The target is an HNH Cas9-type domain-containing protein from Bacillota: MNIPNSEKIYIYERENKRCFYCGKNLKYRQITLDHYIPKSKGGTKEVFNLVLSCRKCNKLKGNRIPRDYEKRIISLFQQAFGDGMIKSEKLIIPREDLEEQILYIDRIEYIEPNFVFQSKYMRFYIKNNTIERIILLGRKYED

The starting design is a helical minibinder of 63 residues: SLREELVELFQSGEQRREVAWLFRRYLARKGYSPEEFERIIEAAARDEDVLRALVKGVDESIQ

The two are predicted to dock like this:
């Protein structure tokens, strides 16, 4: 998997140097980055879909989607956004409103080529660690 | 090398935000206040010796 070392180190530190699945302590040279939602099932190499894995857990997981995956992905996205790992510079929406709605994301979808997060008032279309488009929902933000 | 990649990503601006997060985490663990480590990271943008010292610290922290 070919991502910058800055992102590899971010994920390593985010997971406190431990396998996401079993908690085994990992040395940086020994890490494997695993697609939490597998590539074959629409998972991308977004930082919120990459986790540390030891070889044993990676093999055991195989090509399955983990149970309770929605909460985990939402949490990793919210963390990555707060950590500045998700780009949003081209959006015209006030930063405060964006932060509020991201806090309350409760649904995800994959709609090629995007990972999509949804809160009550916004749908966030993600590609290449970037919020590339937002669709406003309901009356709070007036169309 | 890892160190040279981090230097290049920071200096080029391609991943400056991401590398700065690594510096913040490293400096916070060393006991620097947010005001202090933001000054140090700003200095790294202007002073390659400061940048390389931070990169060295991050690299050593993950070994």
């Amino acid at each position: 998997m070919n991502i910058p070392n800055s992102e590899k180190i971010y994920i390593y530190e985010r997971e406190n140097k431990r396998c996401f699945y079993c908690g085994k302590n990992l040395k940086y040279r020994q890490i494997t980055l695993d697609h939490y939602i597998p590539k074959s099932k629409g998972g991308t190499k977004e930082v919120f879909n990459l986790v540390l894995s030891c070889r044993k857990c990676n093999k055991l997981k195989g090509n399955r989607i983990p149970r309770d995956y929605e909460k985990r992905i939402i949490s990793l996205f919210q963390q990555a956004f707060g950590d500045g790992m998700i780009k949003s510079e081209k959006l015209i929406i006030p930063r405060e409103d964006l932060e509020e709605q991201i806090l309350y994301i409760d649904r995800i979808e994959y709609i090629e080529p995007n990972f999509v997060f949804q809160s009550k008032y916004m749908r966030f279309y993600i590609k290449n660690n970037t919020i590339e488009r937002i669709i406003l929902l309901g009356r709070k933000y007036e169309d | 090398s890892l160190r040279e990649e981090l230097v290049e990503l920071f200096q080029s601006g391609e991943q400056r935000r991401e590398v700065a997060w690594l510096f913040r985490r490293y400096l916070a663990r060393k006991g620097y206040s947010p005001e202090e480590f933001e000054r140090i990271i700003e200095a790294a943008a202007r002073d390659e010796d400061v940048l390389r010292a931070l990169v060295k610290g991050v690299d050593e922290s993950i070994q």

The site centers on the target helix bearing N5, S6, I9, Y10, Y12 and E13, with Y28 and the stretch from D83 to E89 nearby. The binder meets it mainly through its first two helices, the loop between them and its C-terminal end. All structures and binding effects described here come from computation, and none has been measured. Mutations always refer to the binder, and each candidate is built on and compared with the working design, the best one so far.

What happens with L22R and I62V? The binder's L22, in helix 2, rests against target S6 and I9, while its I62, near the C terminus, lies against target I9, Y12 and Y28. This candidate is predicted to bind much more weakly, with no reliable placement on the target. A charge beside nonpolar target I9 and a smaller side chain at 62 could each be costly.

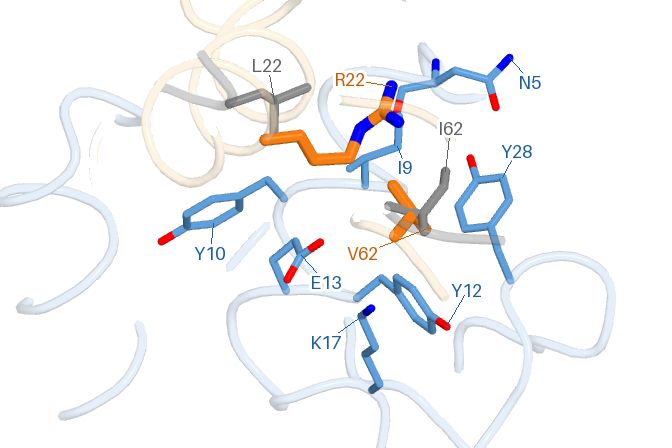
L22R and I62V overlaid on the earlier pose near target I9, Y12 and Y28, with old side chains gray, new ones orange and target residues blue. The close-ups each come from a single predicted structure, whose polar contacts are dashed; the description keeps to bonds found in a majority of the models.

How do S61Y and I62W fare? The binder's S61 makes a backbone hydrogen bond to target K17, next to where binder I62 meets the patch of target I9, Y12 and Y28. The modelled interaction gets far weaker, and the binding geometry becomes uncertain. Adjacent aromatic rings may be more than this corner can accommodate.

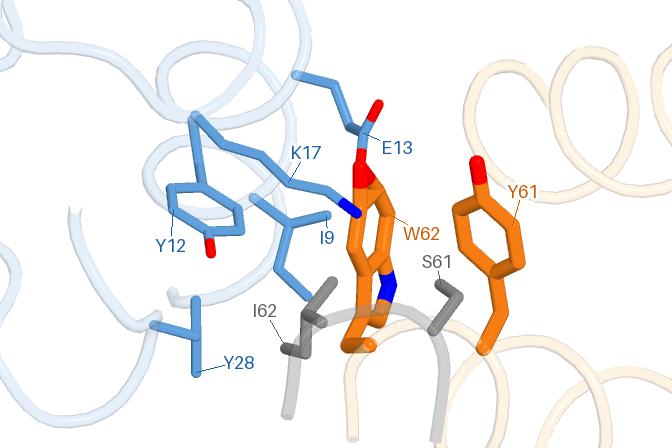
S61Y and I62W beside target Y12, K17 and Y28.

What about L6Q with Q15F? In helix 1, binder L6 touches target S6 and I9. In the following loop, binder Q15 lies against target P4 and E7 and hydrogen bonds to S6 and E7. The pair is computed to be strongly unfavorable, leaving no trustworthy pose. Glutamine makes a nonpolar contact polar, and phenylalanine cannot form side-chain hydrogen bonds, so either may be responsible.

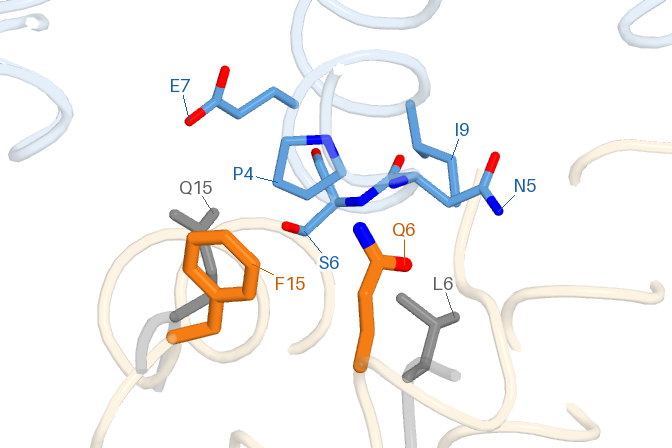
L6Q and Q15F laid onto the earlier pose near target P4, S6, E7 and I9.

How does helix 2 respond to R17I and L22E? Binder R17 touches target G84 and forms a salt bridge with target E89, while binder L22 covers target S6 and I9. The mutations are expected to reduce affinity sharply, and no clear binding arrangement emerges. Isoleucine cannot keep the salt bridge, and glutamate at 22, like arginine earlier, probably puts charge where a hydrophobic group fits better.

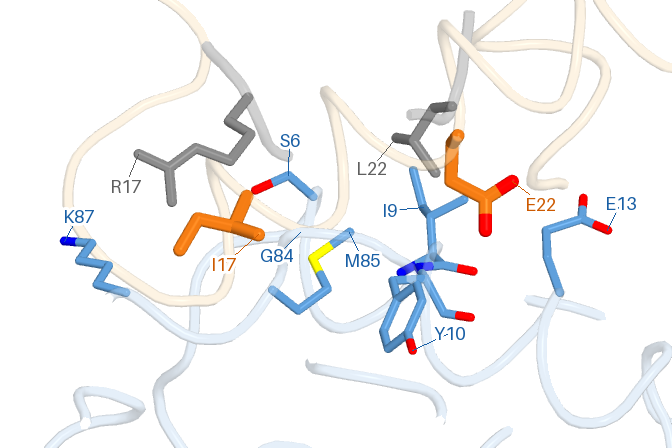
R17I and L22E on the earlier pose, with target S6, I9, E13 and G84.

What follows from L9I and Q15S? The binder's L9 only grazes target P4 and S6, whereas its Q15 hydrogen bonds to target S6 and E7. This combination is predicted to destabilize the complex greatly, and the binder's position is unresolved. Serine is polar but may be too short to stand in for glutamine.

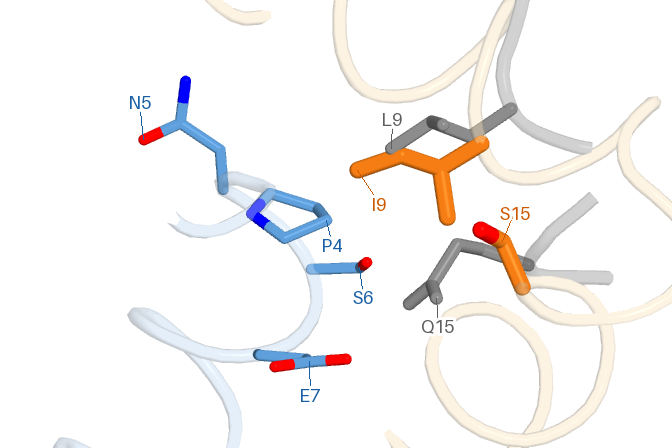
L9I and Q15S superimposed on the earlier pose by target P4, S6 and E7.

And if Q15F is paired with Q63E? Binder Q15 engages target P4, S6 and E7, while the binder's last residue, Q63, has no lasting contact. Predicted binding is far weaker, without a dependable pose. All three candidates that replace Q15 have lost heavily, which points toward that glutamine, although none changes it alone.

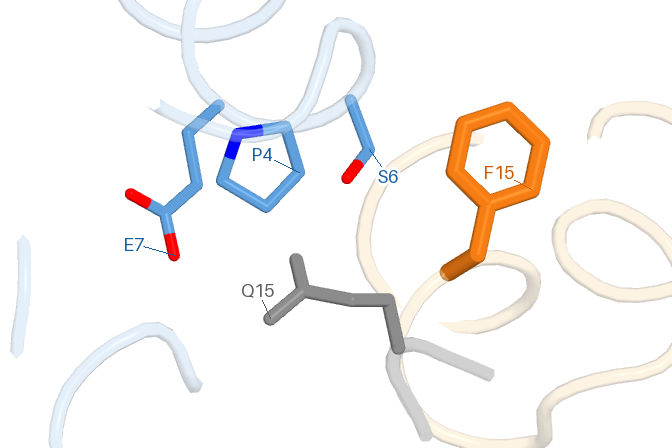
Q15F placed on the earlier pose beside target P4, S6 and E7.

What do R17E and E18F do? Binder R17 pairs with target E89 and touches G84. Binder E18 lies on target M85, close to the like charge of target E7. The modelled interaction gets stronger, and this candidate becomes the working design.

The new E17 forms a salt bridge with target R95, and F18 nestles among target S6, Y10, G84 and M85. Elsewhere, binder E5 moves its hydrogen bonds from target N5 to S6, and binder Q15 gains one to the backbone of target M85. Trading charge repulsion for aromatic packing plausibly helps, but its share cannot be separated from that of the new salt bridge.

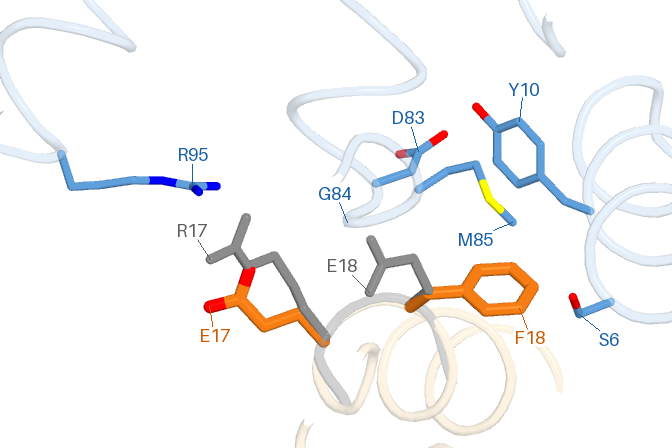
R17E and E18F, with the old binder laid onto the new pose, among target Y10, G84, M85 and R95.

Where do E5L and E14I lead? Binder E5 now hydrogen bonds to the backbone and side chain of target S6, and the binder's loop residue E14 has no regular partner. The candidate is expected to reduce affinity greatly and cannot be placed with confidence. Leucine's inability to accept those hydrogen bonds is a likely cause.

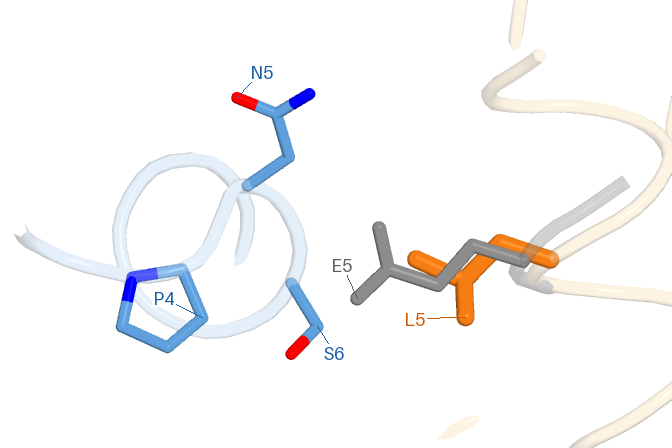
E5L next to target P4, N5 and S6.

How does the tail take I62L and Q63E? Binder I62 sits against target I9, Y12 and Y28, and binder Q63 makes no persistent contact. This candidate is predicted to bind more tightly, so both mutations are carried forward. L62 occupies the same patch, E63 has no settled partner, and the backbone hydrogen bond from binder S61 to target K17 disappears. Leucine's shape may fit better, but the contacts do not clearly explain the gain.

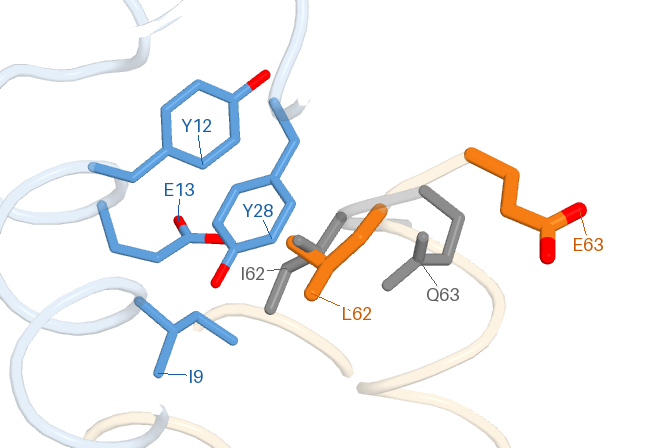
I62L and Q63E with target I9, Y12 and Y28.

What comes of combining E5S, E14Q and W21F? In the working design, E5 hydrogen bonds to target N5 and S6, and E14 touches the like-charged target E89. Binder W21 lies against target Y10, E13 and D83, with a hydrogen bond to D83. The set is computed to be highly unfavorable, and no convincing pose remains. Any relief of repulsion at 14 is probably outweighed by shorter reach at 5, loss of tryptophan's broad ring and NH donor, or both.

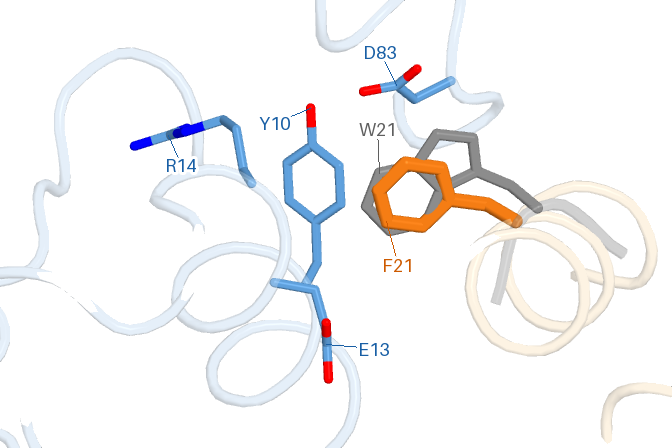
W21F amid target Y10, E13, R14 and D83.

What is the effect of E5V with R25K? Binder E5 is bonded to target N5 and S6. Binder R25, in helix 2, forms a salt bridge with target E13 and hydrogen bonds to that residue's backbone and to target N16. The modelled interaction gets much weaker, with the binder's location in doubt. Valine has no polar group, and lysine keeps the charge but may not reproduce arginine's spread of hydrogen bonds.

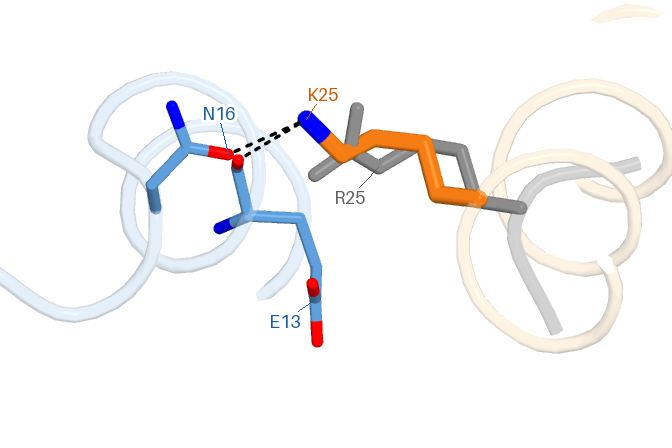
R25K facing target E13 and N16.

What if each side chain keeps its chemical class, as in E5D, Q15N and R25K? Binder E5 engages target N5 and S6, binder Q15 reaches target K87 and the M85 backbone, and binder R25 holds target E13 and N16. Together the mutations are predicted to destabilize the complex severely, and no pose is well supported. These polar contacts seem to depend on length and geometry as well as charge, though no single mutation can be blamed.

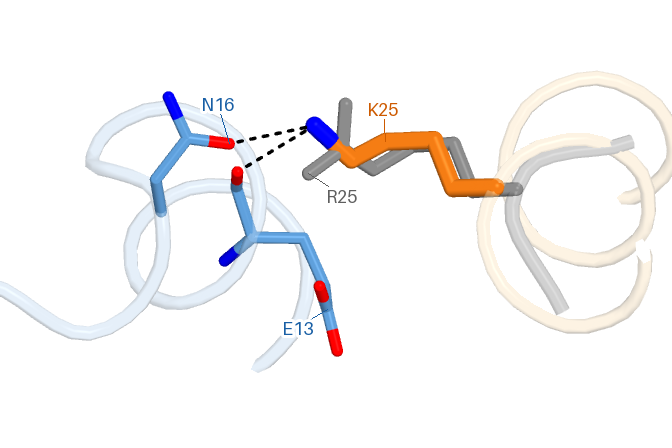
R25K shown with target E13 and N16.

Do F37Q, D49E and V58I make a difference? The binder's F37, in helix 3, and D49, in helix 4, have no sustained contact with the target, and its V58 just brushes target I9. The trio is expected to enhance affinity and joins the working design. Q37 and E49 remain off the interface, and I58 still only skims target I9, so the contacts leave the improvement unexplained.

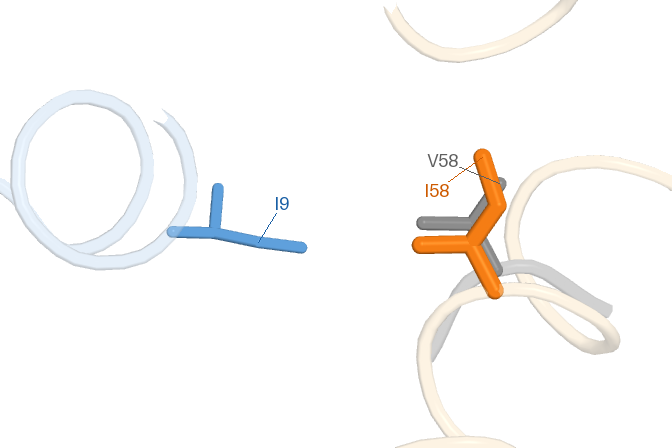
V58I near target I9.

How do E48P and L62A compare with that design? Binder E48, in helix 4, lies outside the interface, while binder L62 covers target I9, Y12 and Y28. The candidate is predicted to bind far more weakly. The binder shifts, leaving A62 in glancing contact with target N16 and N25, and its L2 and E5 give up contacts around target P4 and N5 while gaining them with Y28. Alanine may be too small to hold the hydrophobic patch, and proline may also distort the helix.

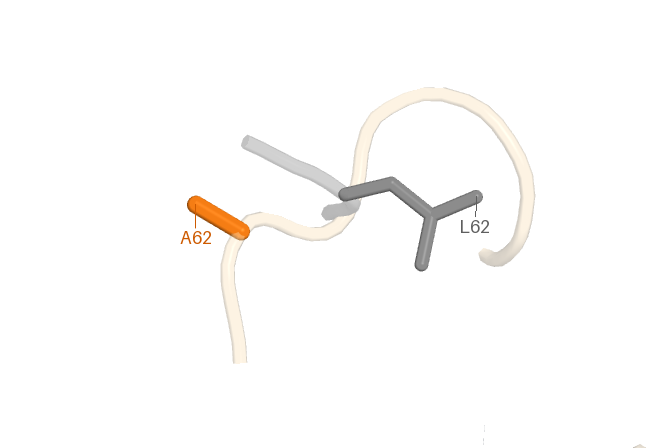
L62A, with the old binder laid onto the new pose and no target residue near enough to draw.

What changes with L9I and E63D? Binder L9 lightly touches target S6. In the current working design, E63 rests on target K27 and makes backbone-to-backbone hydrogen bonds with target Y28 and R29. Predicted affinity is essentially unchanged, and the mutations are not kept. The new isoleucine still grazes target S6, while D63 has no stable contact, suggesting that the terminal contacts add little. The result also hints that Q15S drove the earlier loss alongside L9I.

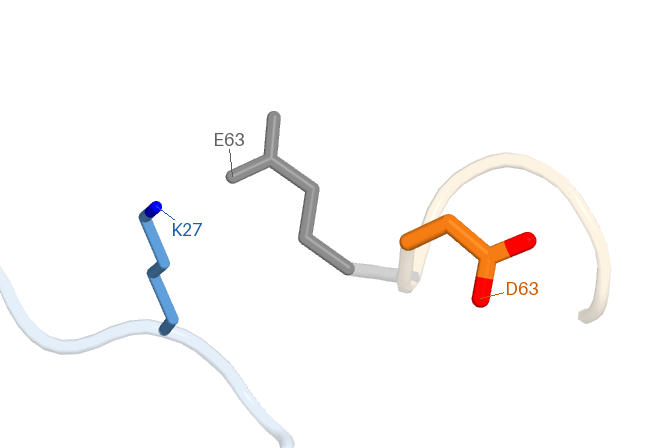
E63D beside target K27.

What results from E5Y and E17Q? Binder E5 touches target P4 and hydrogen bonds to the backbones and side chains of target N5 and S6, while binder E17 pairs with target R95. The change is computed to be very unfavorable. Y5 contacts target N5 and S6 but hydrogen bonds only to S6, and Q17 touches target G84 without the salt bridge. Binder L2 also loses target N5, and binder Q15 loses target M85 and K87. The thinner polar network probably accounts for the drop.

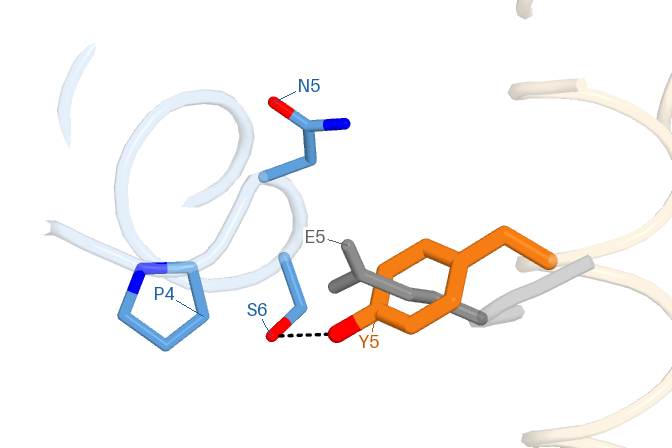
E5Y against target P4, N5 and S6.

How does helix 1 respond to E5D and L6Y? Binder E5 supplies the hydrogen bonds to target N5 and S6, whereas binder L6 now makes only marginal contact with target S6. The modelled interaction weakens greatly, and the bound arrangement is unclear. Aspartate may fall short of glutamate's partners, and tyrosine may crowd the neighboring surface.

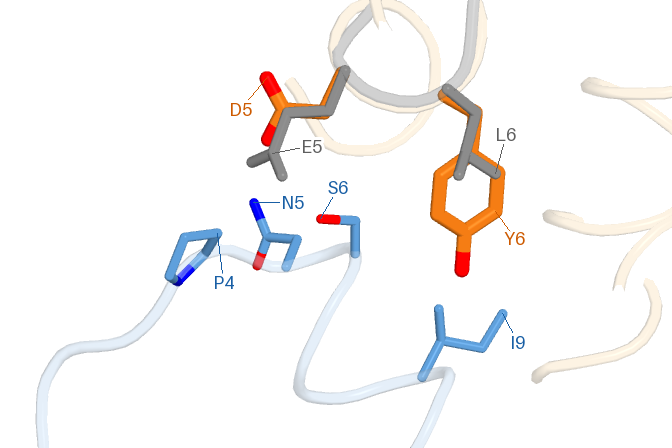
E5D and L6Y overlaid on the earlier pose near target N5, S6 and I9.

What about E17N together with L22R? Binder E17 makes the salt bridge to target R95, and binder L22 lies against target I9 and E13. These mutations are expected to reduce affinity steeply, and no credible pose is found. Asparagine lacks the charge for that bridge, and a charged residue at 22 again appears poorly suited to covering target I9.

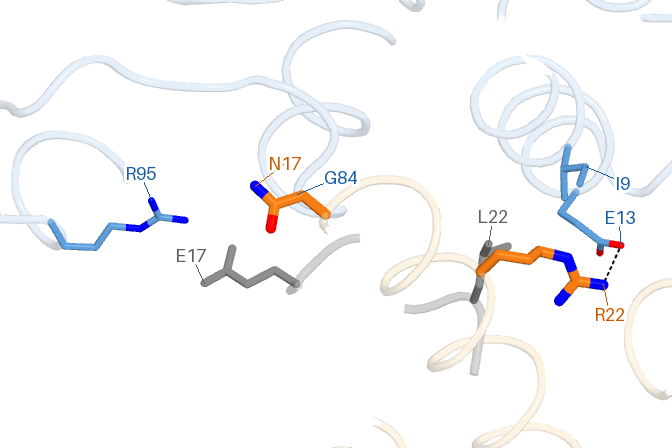
E17N and L22R with target I9, E13, G84 and R95.

The best design overall carries R17E, E18F, F37Q, D49E, V58I, I62L and Q63E, and is predicted to bind much more tightly than the start, through a confidently modelled interface: SLREELVELFQSGEQREFVAWLFRRYLARKGYSPEEQERIIEAAARDEEVLRALVKGIDESLE

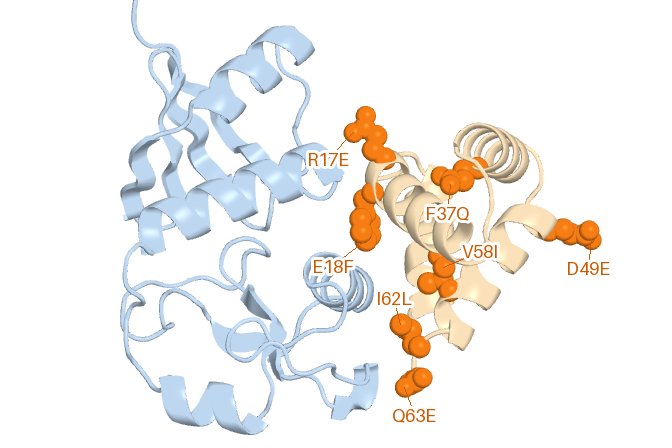
The whole final complex, with the target pale blue, the binder pale orange and side chains that differ from the start as orange spheres.

What, then, does this target want from a binder? The predictions favor hydrophobic cover around target I9, supplied by binder L2, L22 and L62, with L62 also reaching target Y12 and Y28. Beside this, the binder's aromatic F18 and W21 cover target Y10 and the stretch from D83 to M85. Long polar side chains complete the interface: glutamate at 5 for target N5 and S6, glutamine at 15 for the target M85 backbone, glutamate at 17 for target R95, and arginine at 25 for target E13 and N16. Binder R29 also pairs with target E13, although, like L2, it is never varied.

The predictions disfavor candidates that put charge at binder position 22, shrink or greatly enlarge residue 62, neutralize residue 17, or replace E5, Q15, W21 or R25, even with close relatives. Because the mutations always come in groups, each of these preferences is an inference from combined changes.